# Side-chain recognition between a nanobody and a Nudix hydrolase domain

Target, a Nudix hydrolase domain-containing protein: MSTKPGIAAAIVVQDDRVLMVQRRVKEGELSWQFPAGEVEAGESPEAAAVRETAEEVGLTVKAVRPLGERVHPKTGRQMSYTACEVVSGTATVVDTEELAELAWITHEQISEFVPYGLFEPVQAYLDEQLLHE

Starting nanobody: EVQLVESGGGLVQPGGSLRLSCAASGFTFSNFGMSWVRQAPGKGLEWIGRIDVGGTTDYNPSLKSLVTISRDNSKNTLYLQMNSLRAEDTATYYCATVGYDLGYFFYWYWGQGTTVTVSS

The site centred on two stretches of the target. One, from Arg70 to Tyr81, offered charged, polar and hydrophobic side chains to the nanobody's CDR3 loop. The other, from Ser111 to Gln123, included Tyr116, where all three CDRs met. Numbering is sequential along each chain and follows no antibody scheme.

All structures and outcomes were computed, and none was confirmed by experiment. Each mutant was built on and compared with the reference, the best design up to that point.

## 1. T28K/G99F

Thr28 in CDR1 lightly touched target Glu120, and Gly99 in CDR3 grazed target Tyr116. According to the prediction, the mutant with lysine and phenylalanine at these positions bound worse than the starting reference. It could not be placed reliably, and neither edit could be blamed individually.

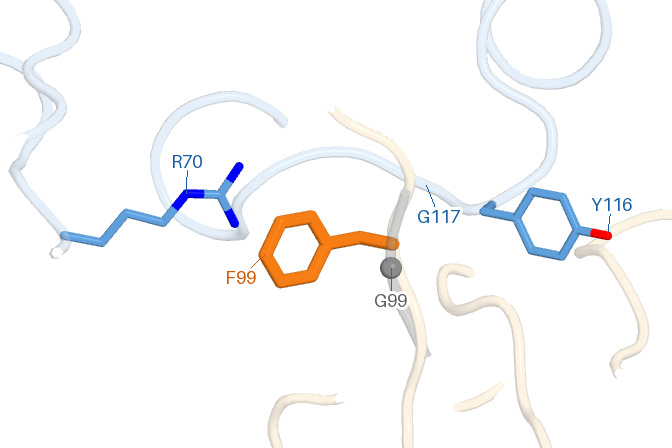
G99F beside target Arg70, Tyr116 and Gly117, with the old side chain gray, the new one orange and target residues blue. The close-ups each come from a single predicted structure, whose polar contacts are dashed; a bond that most other predictions lack is treated as absent in the text.

## 2. G99M

Gly99, at the edge of target Tyr116, was changed on its own to methionine. This mutant was predicted to bind worse than the reference. No dependable pose emerged, although a long side chain may have been hard to accommodate among the existing neighbours.

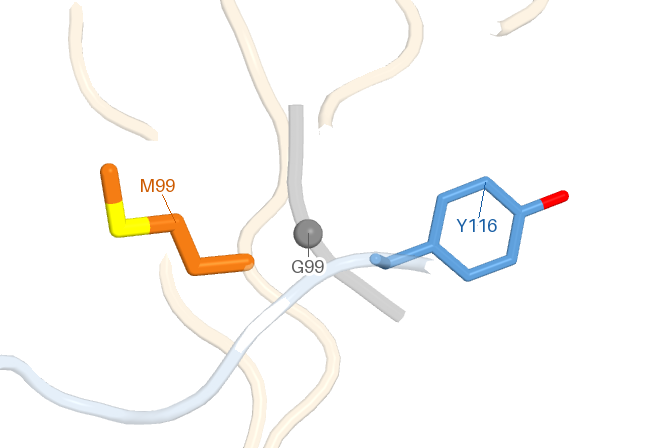
G99M beside target Tyr116.

## 3. D101E

Asp101 in CDR3, here lengthened to glutamate, had formed a salt bridge with target Arg70 and met target His72 through packing and a backbone hydrogen bond. In the model the edit helped binding, and it entered the reference. Glu101 kept those contacts, packed against target Met79 and hydrogen-bonded to target Tyr81. The extra methylene probably let the carboxylate reach further without giving up its charge partner.

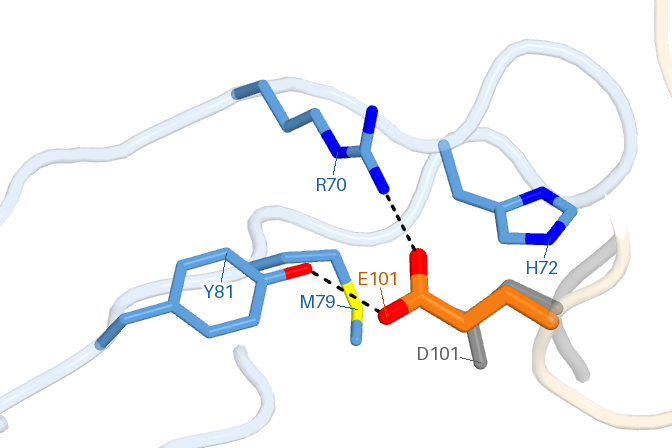
D101E with target Arg70, His72, Met79 and Tyr81.

## 4. L102T

Threonine replaced CDR3 Leu102, which had rested on target His72, Arg77 and Met79. The edit was computed to reduce affinity sharply. The mutant's placement was uncertain, but a shorter, partly polar side chain would plausibly cover this patch less well.

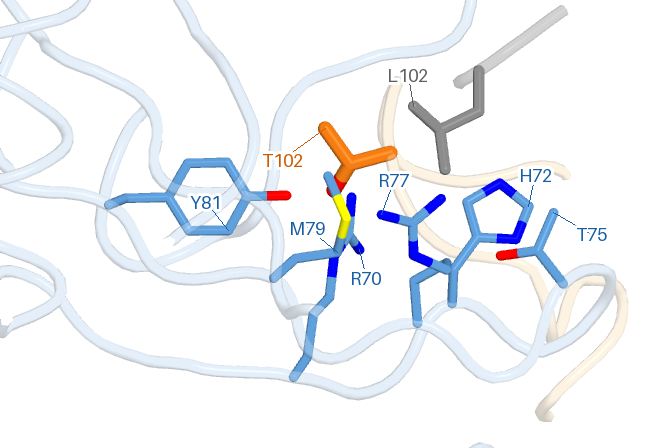
L102T laid onto the reference pose, with target Arg70, His72, Thr75, Arg77, Met79 and Tyr81.

## 5. N31D/L102H

Asn31 in CDR1, which brushed target Tyr116, Gly117 and Gln123, became aspartate, while Leu102, against target His72, Arg77 and Met79, became histidine. The prediction put binding far below that of the reference, with no trustworthy pose. A polar ring may have suited the leucine's patch poorly, though the new CDR1 charge could also have contributed.

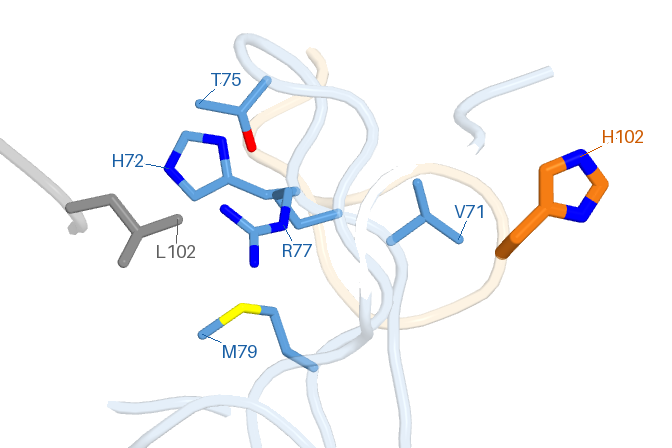
L102H laid onto the reference pose, with target Val71, His72, Thr75, Arg77 and Met79.

## 6. V98I

Val98 in CDR3, which lay against target Tyr116, was enlarged to isoleucine. The mutant was expected to bind far worse, and its position on the target remained unresolved. Since both residues are hydrophobic and β-branched, lack of room for the added carbon was a likely cause.

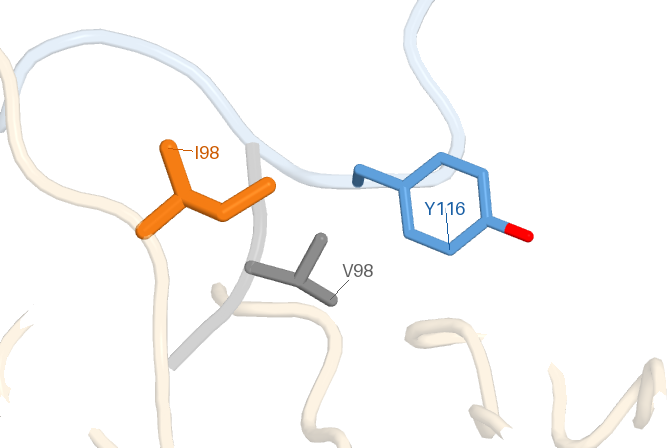
V98I laid onto the reference pose, beside target Tyr116.

## 7. G54R

Arginine replaced Gly54, a CDR2 residue with no consistent target contact. The edit appeared to help modelled binding greatly and was carried forward with D101E. Arg54 packed against Ser111 and Glu112 on a target helix, extending the interface. Its positive charge may also have complemented the glutamate, although no salt bridge was seen.

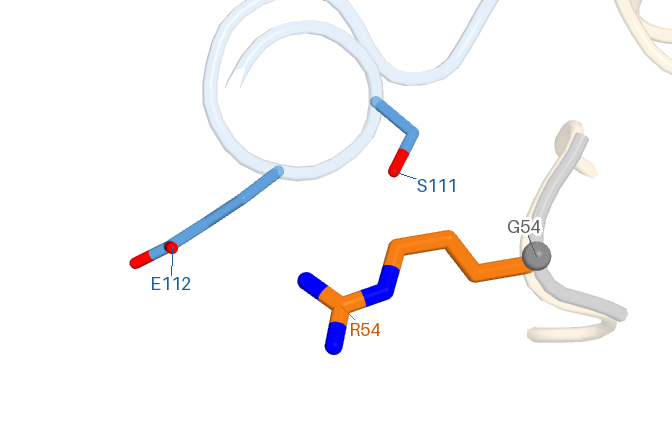
G54R with target Ser111 and Glu112.

## 8. R54Q

Arg54, lying across target Ser111 and Glu112, was exchanged for glutamine. The edit lowered predicted affinity, so arginine stayed. Gln54 retained the serine contact but lost the glutamate, suggesting that reach, charge or both mattered here.

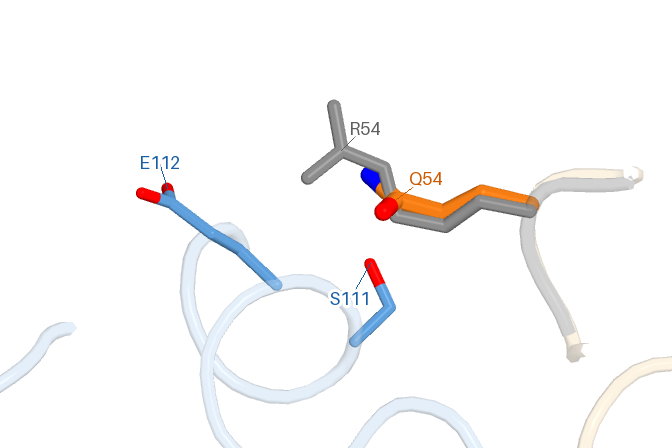
R54Q with target Ser111 and Glu112.

## 9. V98L/F105N

Val98 and Phe105 in CDR3, both in contact with target Tyr116, became leucine and asparagine. According to the prediction, this mutant bound far worse than the reference. It had no reliable pose. Reshaping one hydrophobic neighbour of the tyrosine and making another polar could each have disturbed the packing.

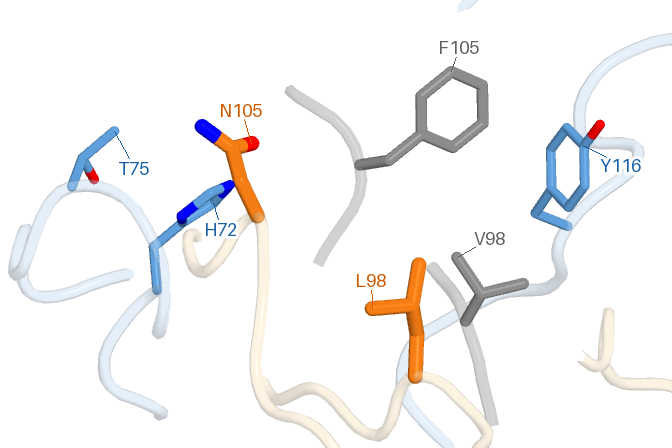
V98L/F105N laid onto the reference pose, with target His72, Thr75 and Tyr116.

## 10. V53T

Threonine replaced CDR2 Val53, which had touched target Ser111, Pro115 and Tyr116 and shared a backbone hydrogen bond with the proline. The mutant was predicted to bind about as well as the reference, which kept valine. Thr53 preserved the backbone bond and added a hydrogen bond to the same proline's backbone, but lost the serine contact. Gain and loss may have cancelled between these similarly shaped residues.

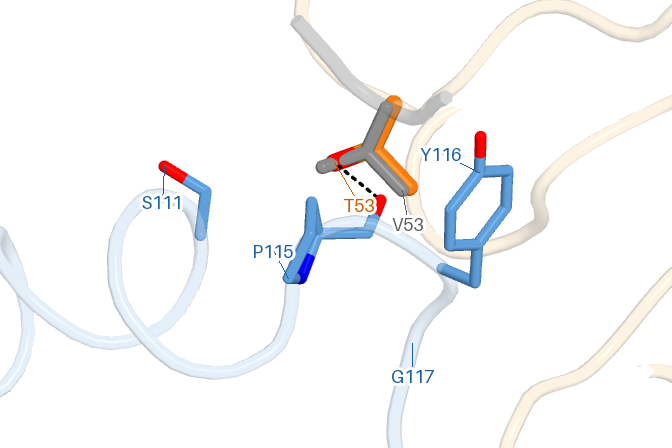
V53T with target Ser111, Pro115, Tyr116 and Gly117.

## 11. F105L

Phe105, an aromatic partner of target Tyr116, became leucine. In the model this hurt binding severely. Leu105 still met the tyrosine, and binder Arg50 gained a hydrogen bond to it. However, binder Tyr100 shifted from that tyrosine to target Ser31, and binder Glu101 lost its packing against target His72. The phenyl ring probably helped hold CDR3 in shape.

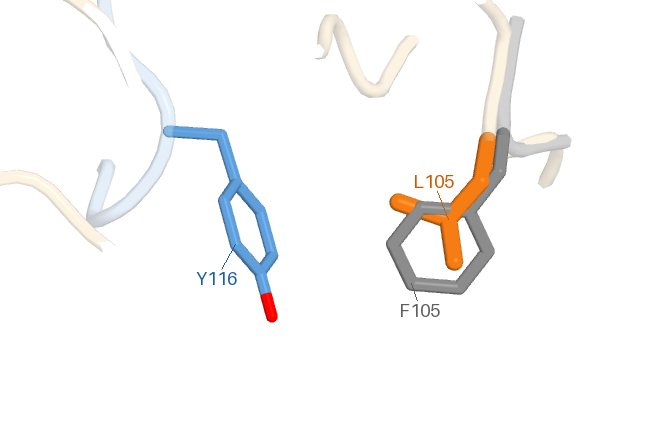
F105L beside target Tyr116.

## 12. F32L/G99M

Phe32 in CDR1, which leaned on target Glu120, became leucine, and Gly99, skimming target Tyr116, became methionine. The pair enhanced computed affinity, and both edits joined the reference. Met99 packed against target Arg70 and Leu118, while Leu32 only grazed target Tyr116, Gly117 and Leu118. Binder Phe106 also gained contact with target Arg70.

G99M alone had been unfavorable, so the smaller residue at position 32 may have made room for methionine. This remained an inference, because F32L was never tried alone and the reference had meanwhile acquired Glu101 and Arg54.

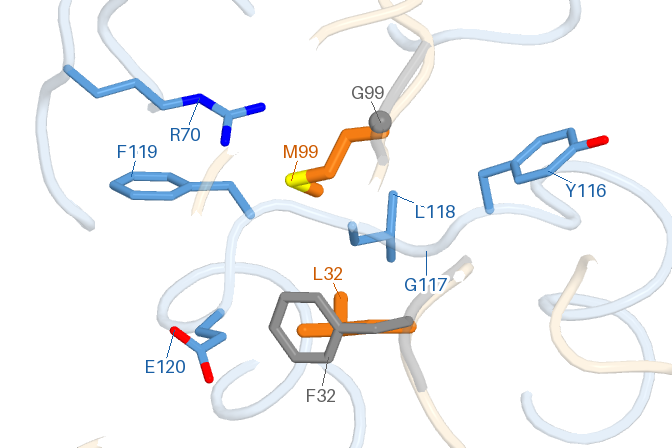
F32L/G99M with target Arg70, Tyr116, Gly117, Leu118, Phe119 and Glu120.

## 13. G33N

Asparagine replaced CDR1 Gly33, whose backbone hydrogen-bonded to that of target Tyr116. The prediction showed far weaker binding than for the reference and gave no settled pose. So close an approach between backbones probably left little space for a side chain.

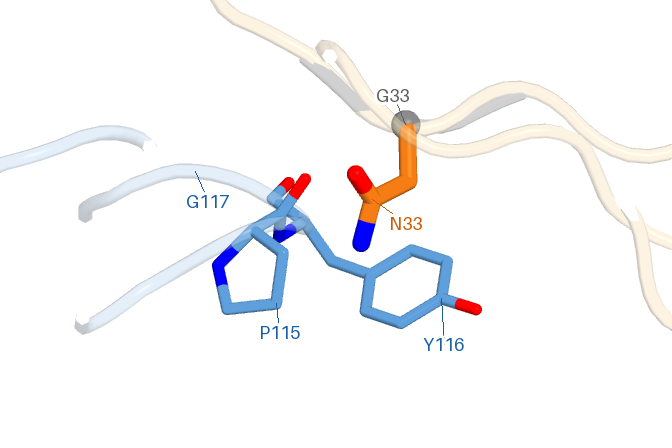
G33N laid onto the reference pose, with target Pro115, Tyr116 and Gly117.

## 14. L102F/Y109R

Leu102, seated on target His72 and Met79, became phenylalanine. Tyr109 in CDR3, which packed against and hydrogen-bonded to target Glu120, became arginine. This mutant was expected to bind worse. Phe102 met target Ile7, Gln33 and Met79, while Arg109 found no steady partner. Binder Leu32 gained packing against target Gly117, but binder residues 101, 102 and 104 no longer packed against target His72. Losses at either the histidine or the glutamate could have explained the result.

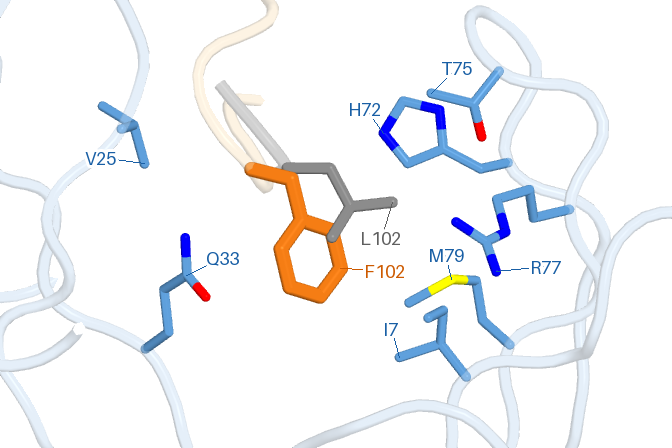
L102F with target Ile7, Val25, Gln33, His72, Thr75, Arg77 and Met79.

## 15. Y100L

Leucine replaced CDR3 Tyr100, which made only glancing contact with target Val25, Glu29, Ser31 and Tyr116. The edit appeared to damage modelled binding badly. Leu100 merely brushed target Tyr116, and the loss of such faint contacts did not explain so large an effect.

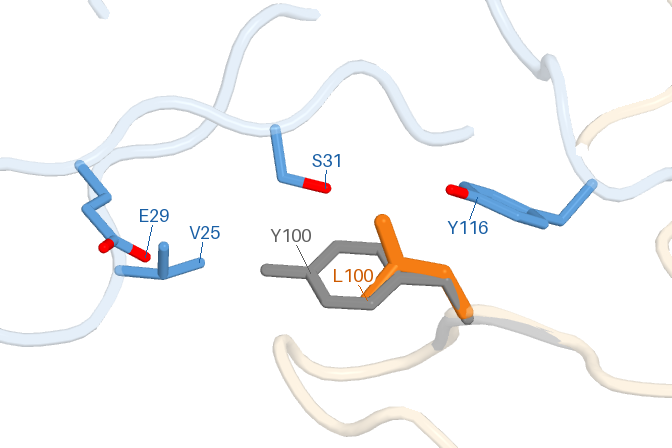
Y100L with target Val25, Glu29, Ser31 and Tyr116.

## 16. F106M

Phe106 in CDR3, which covered target Arg70, His72 and Pro73, became methionine. Computed affinity fell steeply. Met106 kept the histidine and proline contacts but lost the arginine. Binder Glu101 also stopped packing against target His72, and binder Tyr109 lost its hydrogen bond to target Glu120. A broad, rigid ring probably supported this region better than a flexible chain.

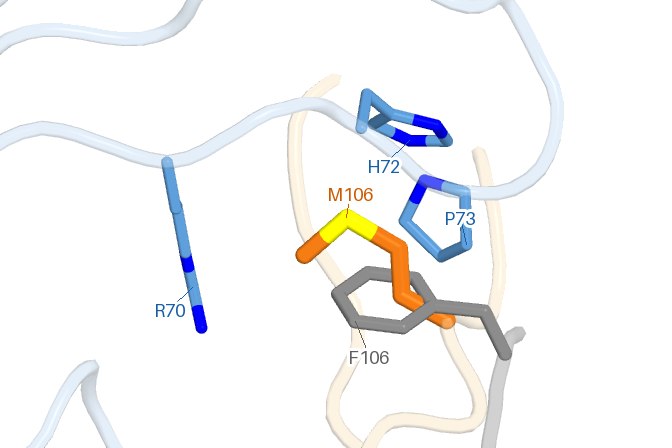
F106M with target Arg70, His72 and Pro73.

## 17. L102T

Threonine again replaced Leu102, which in the current reference contacted target His72 and Met79. According to the prediction, the mutant bound far worse. Thr102 only skimmed target Val25, Gln33 and His72, and binder Glu101 and Tyr104 lost their packing against that histidine. Leucine's nonpolar bulk seemed to seat the neighbouring loop residues as well.

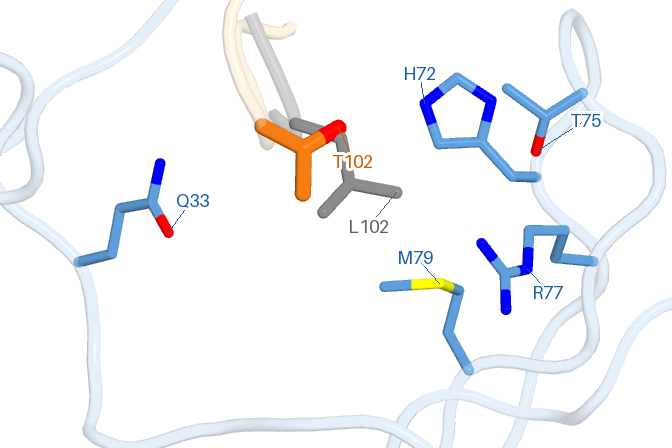
L102T with target Gln33, His72, Thr75, Arg77 and Met79.

## 18. D52L

Asp52 in CDR2, lying against target Pro115 and Tyr116, became leucine. The mutant was predicted to bind far more weakly than the reference. Leu52 kept both partners, and binder Leu32 gained contact with target Gly117. At target Tyr116, binder Val53 gained packing while binder Val98 lost it. These exchanges did not clearly explain the size of the loss.

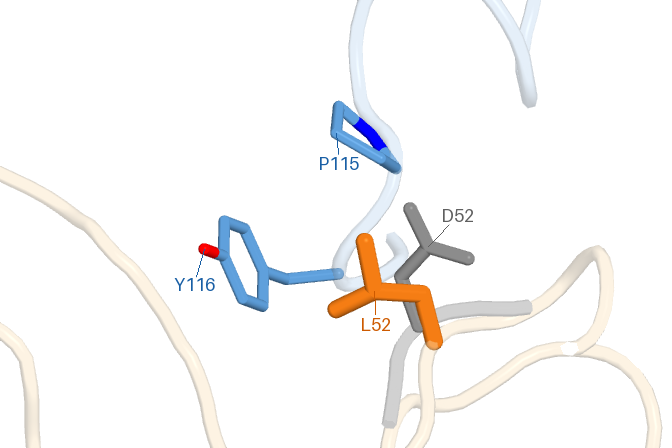
D52L with target Pro115 and Tyr116.

## The preferred design and the target's requirements

The best design was mutant 12, which carried F32L/G54R/G99M/D101E. It was predicted to bind far better than the starting nanobody, and its interface was modelled with confidence.

Final nanobody: EVQLVESGGGLVQPGGSLRLSCAASGFTFSNLGMSWVRQAPGKGLEWIGRIDVRGTTDYNPSLKSLVTISRDNSKNTLYLQMNSLRAEDTATYYCATVMYELGYFFYWYWGQGTTVTVSS

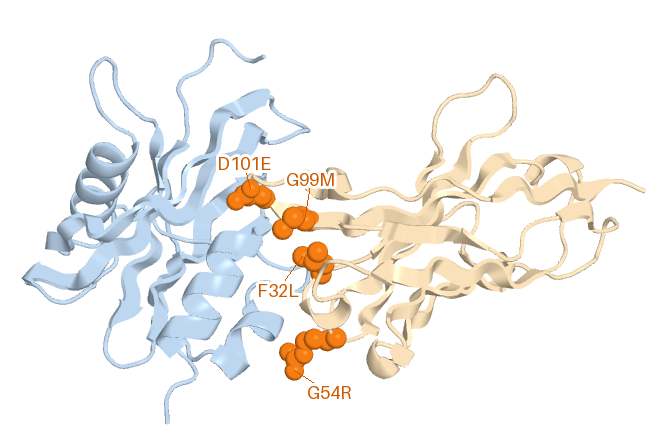
The whole final complex, with the target pale blue, the binder pale orange and side chains that differ from the start as orange spheres.

Around target Tyr116, the predictions favored a close fit from binder Gly33, Asp52, Val98 and the aromatic Phe105. Position 53 accepted valine or threonine, both of which kept the backbone bond to target Pro115. At position 54, a long, positively charged arginine was preferred beside target Ser111 and Glu112.

Around target Arg70 and His72, they favored glutamate's charge and reach at binder position 101, a nonpolar leucine at 102 and an aromatic ring at 106. Methionine at 99 was favored only in the later design, together with leucine at 32. Tyr100 was worth keeping despite its faint contacts, as perhaps was Tyr109 opposite target Glu120.

The predictions argued against adding bulk at binder positions 33 or 98, placing a polar residue at 102 or leucine at 52, and trading the rings at 100, 105 or 106 for nonaromatic side chains.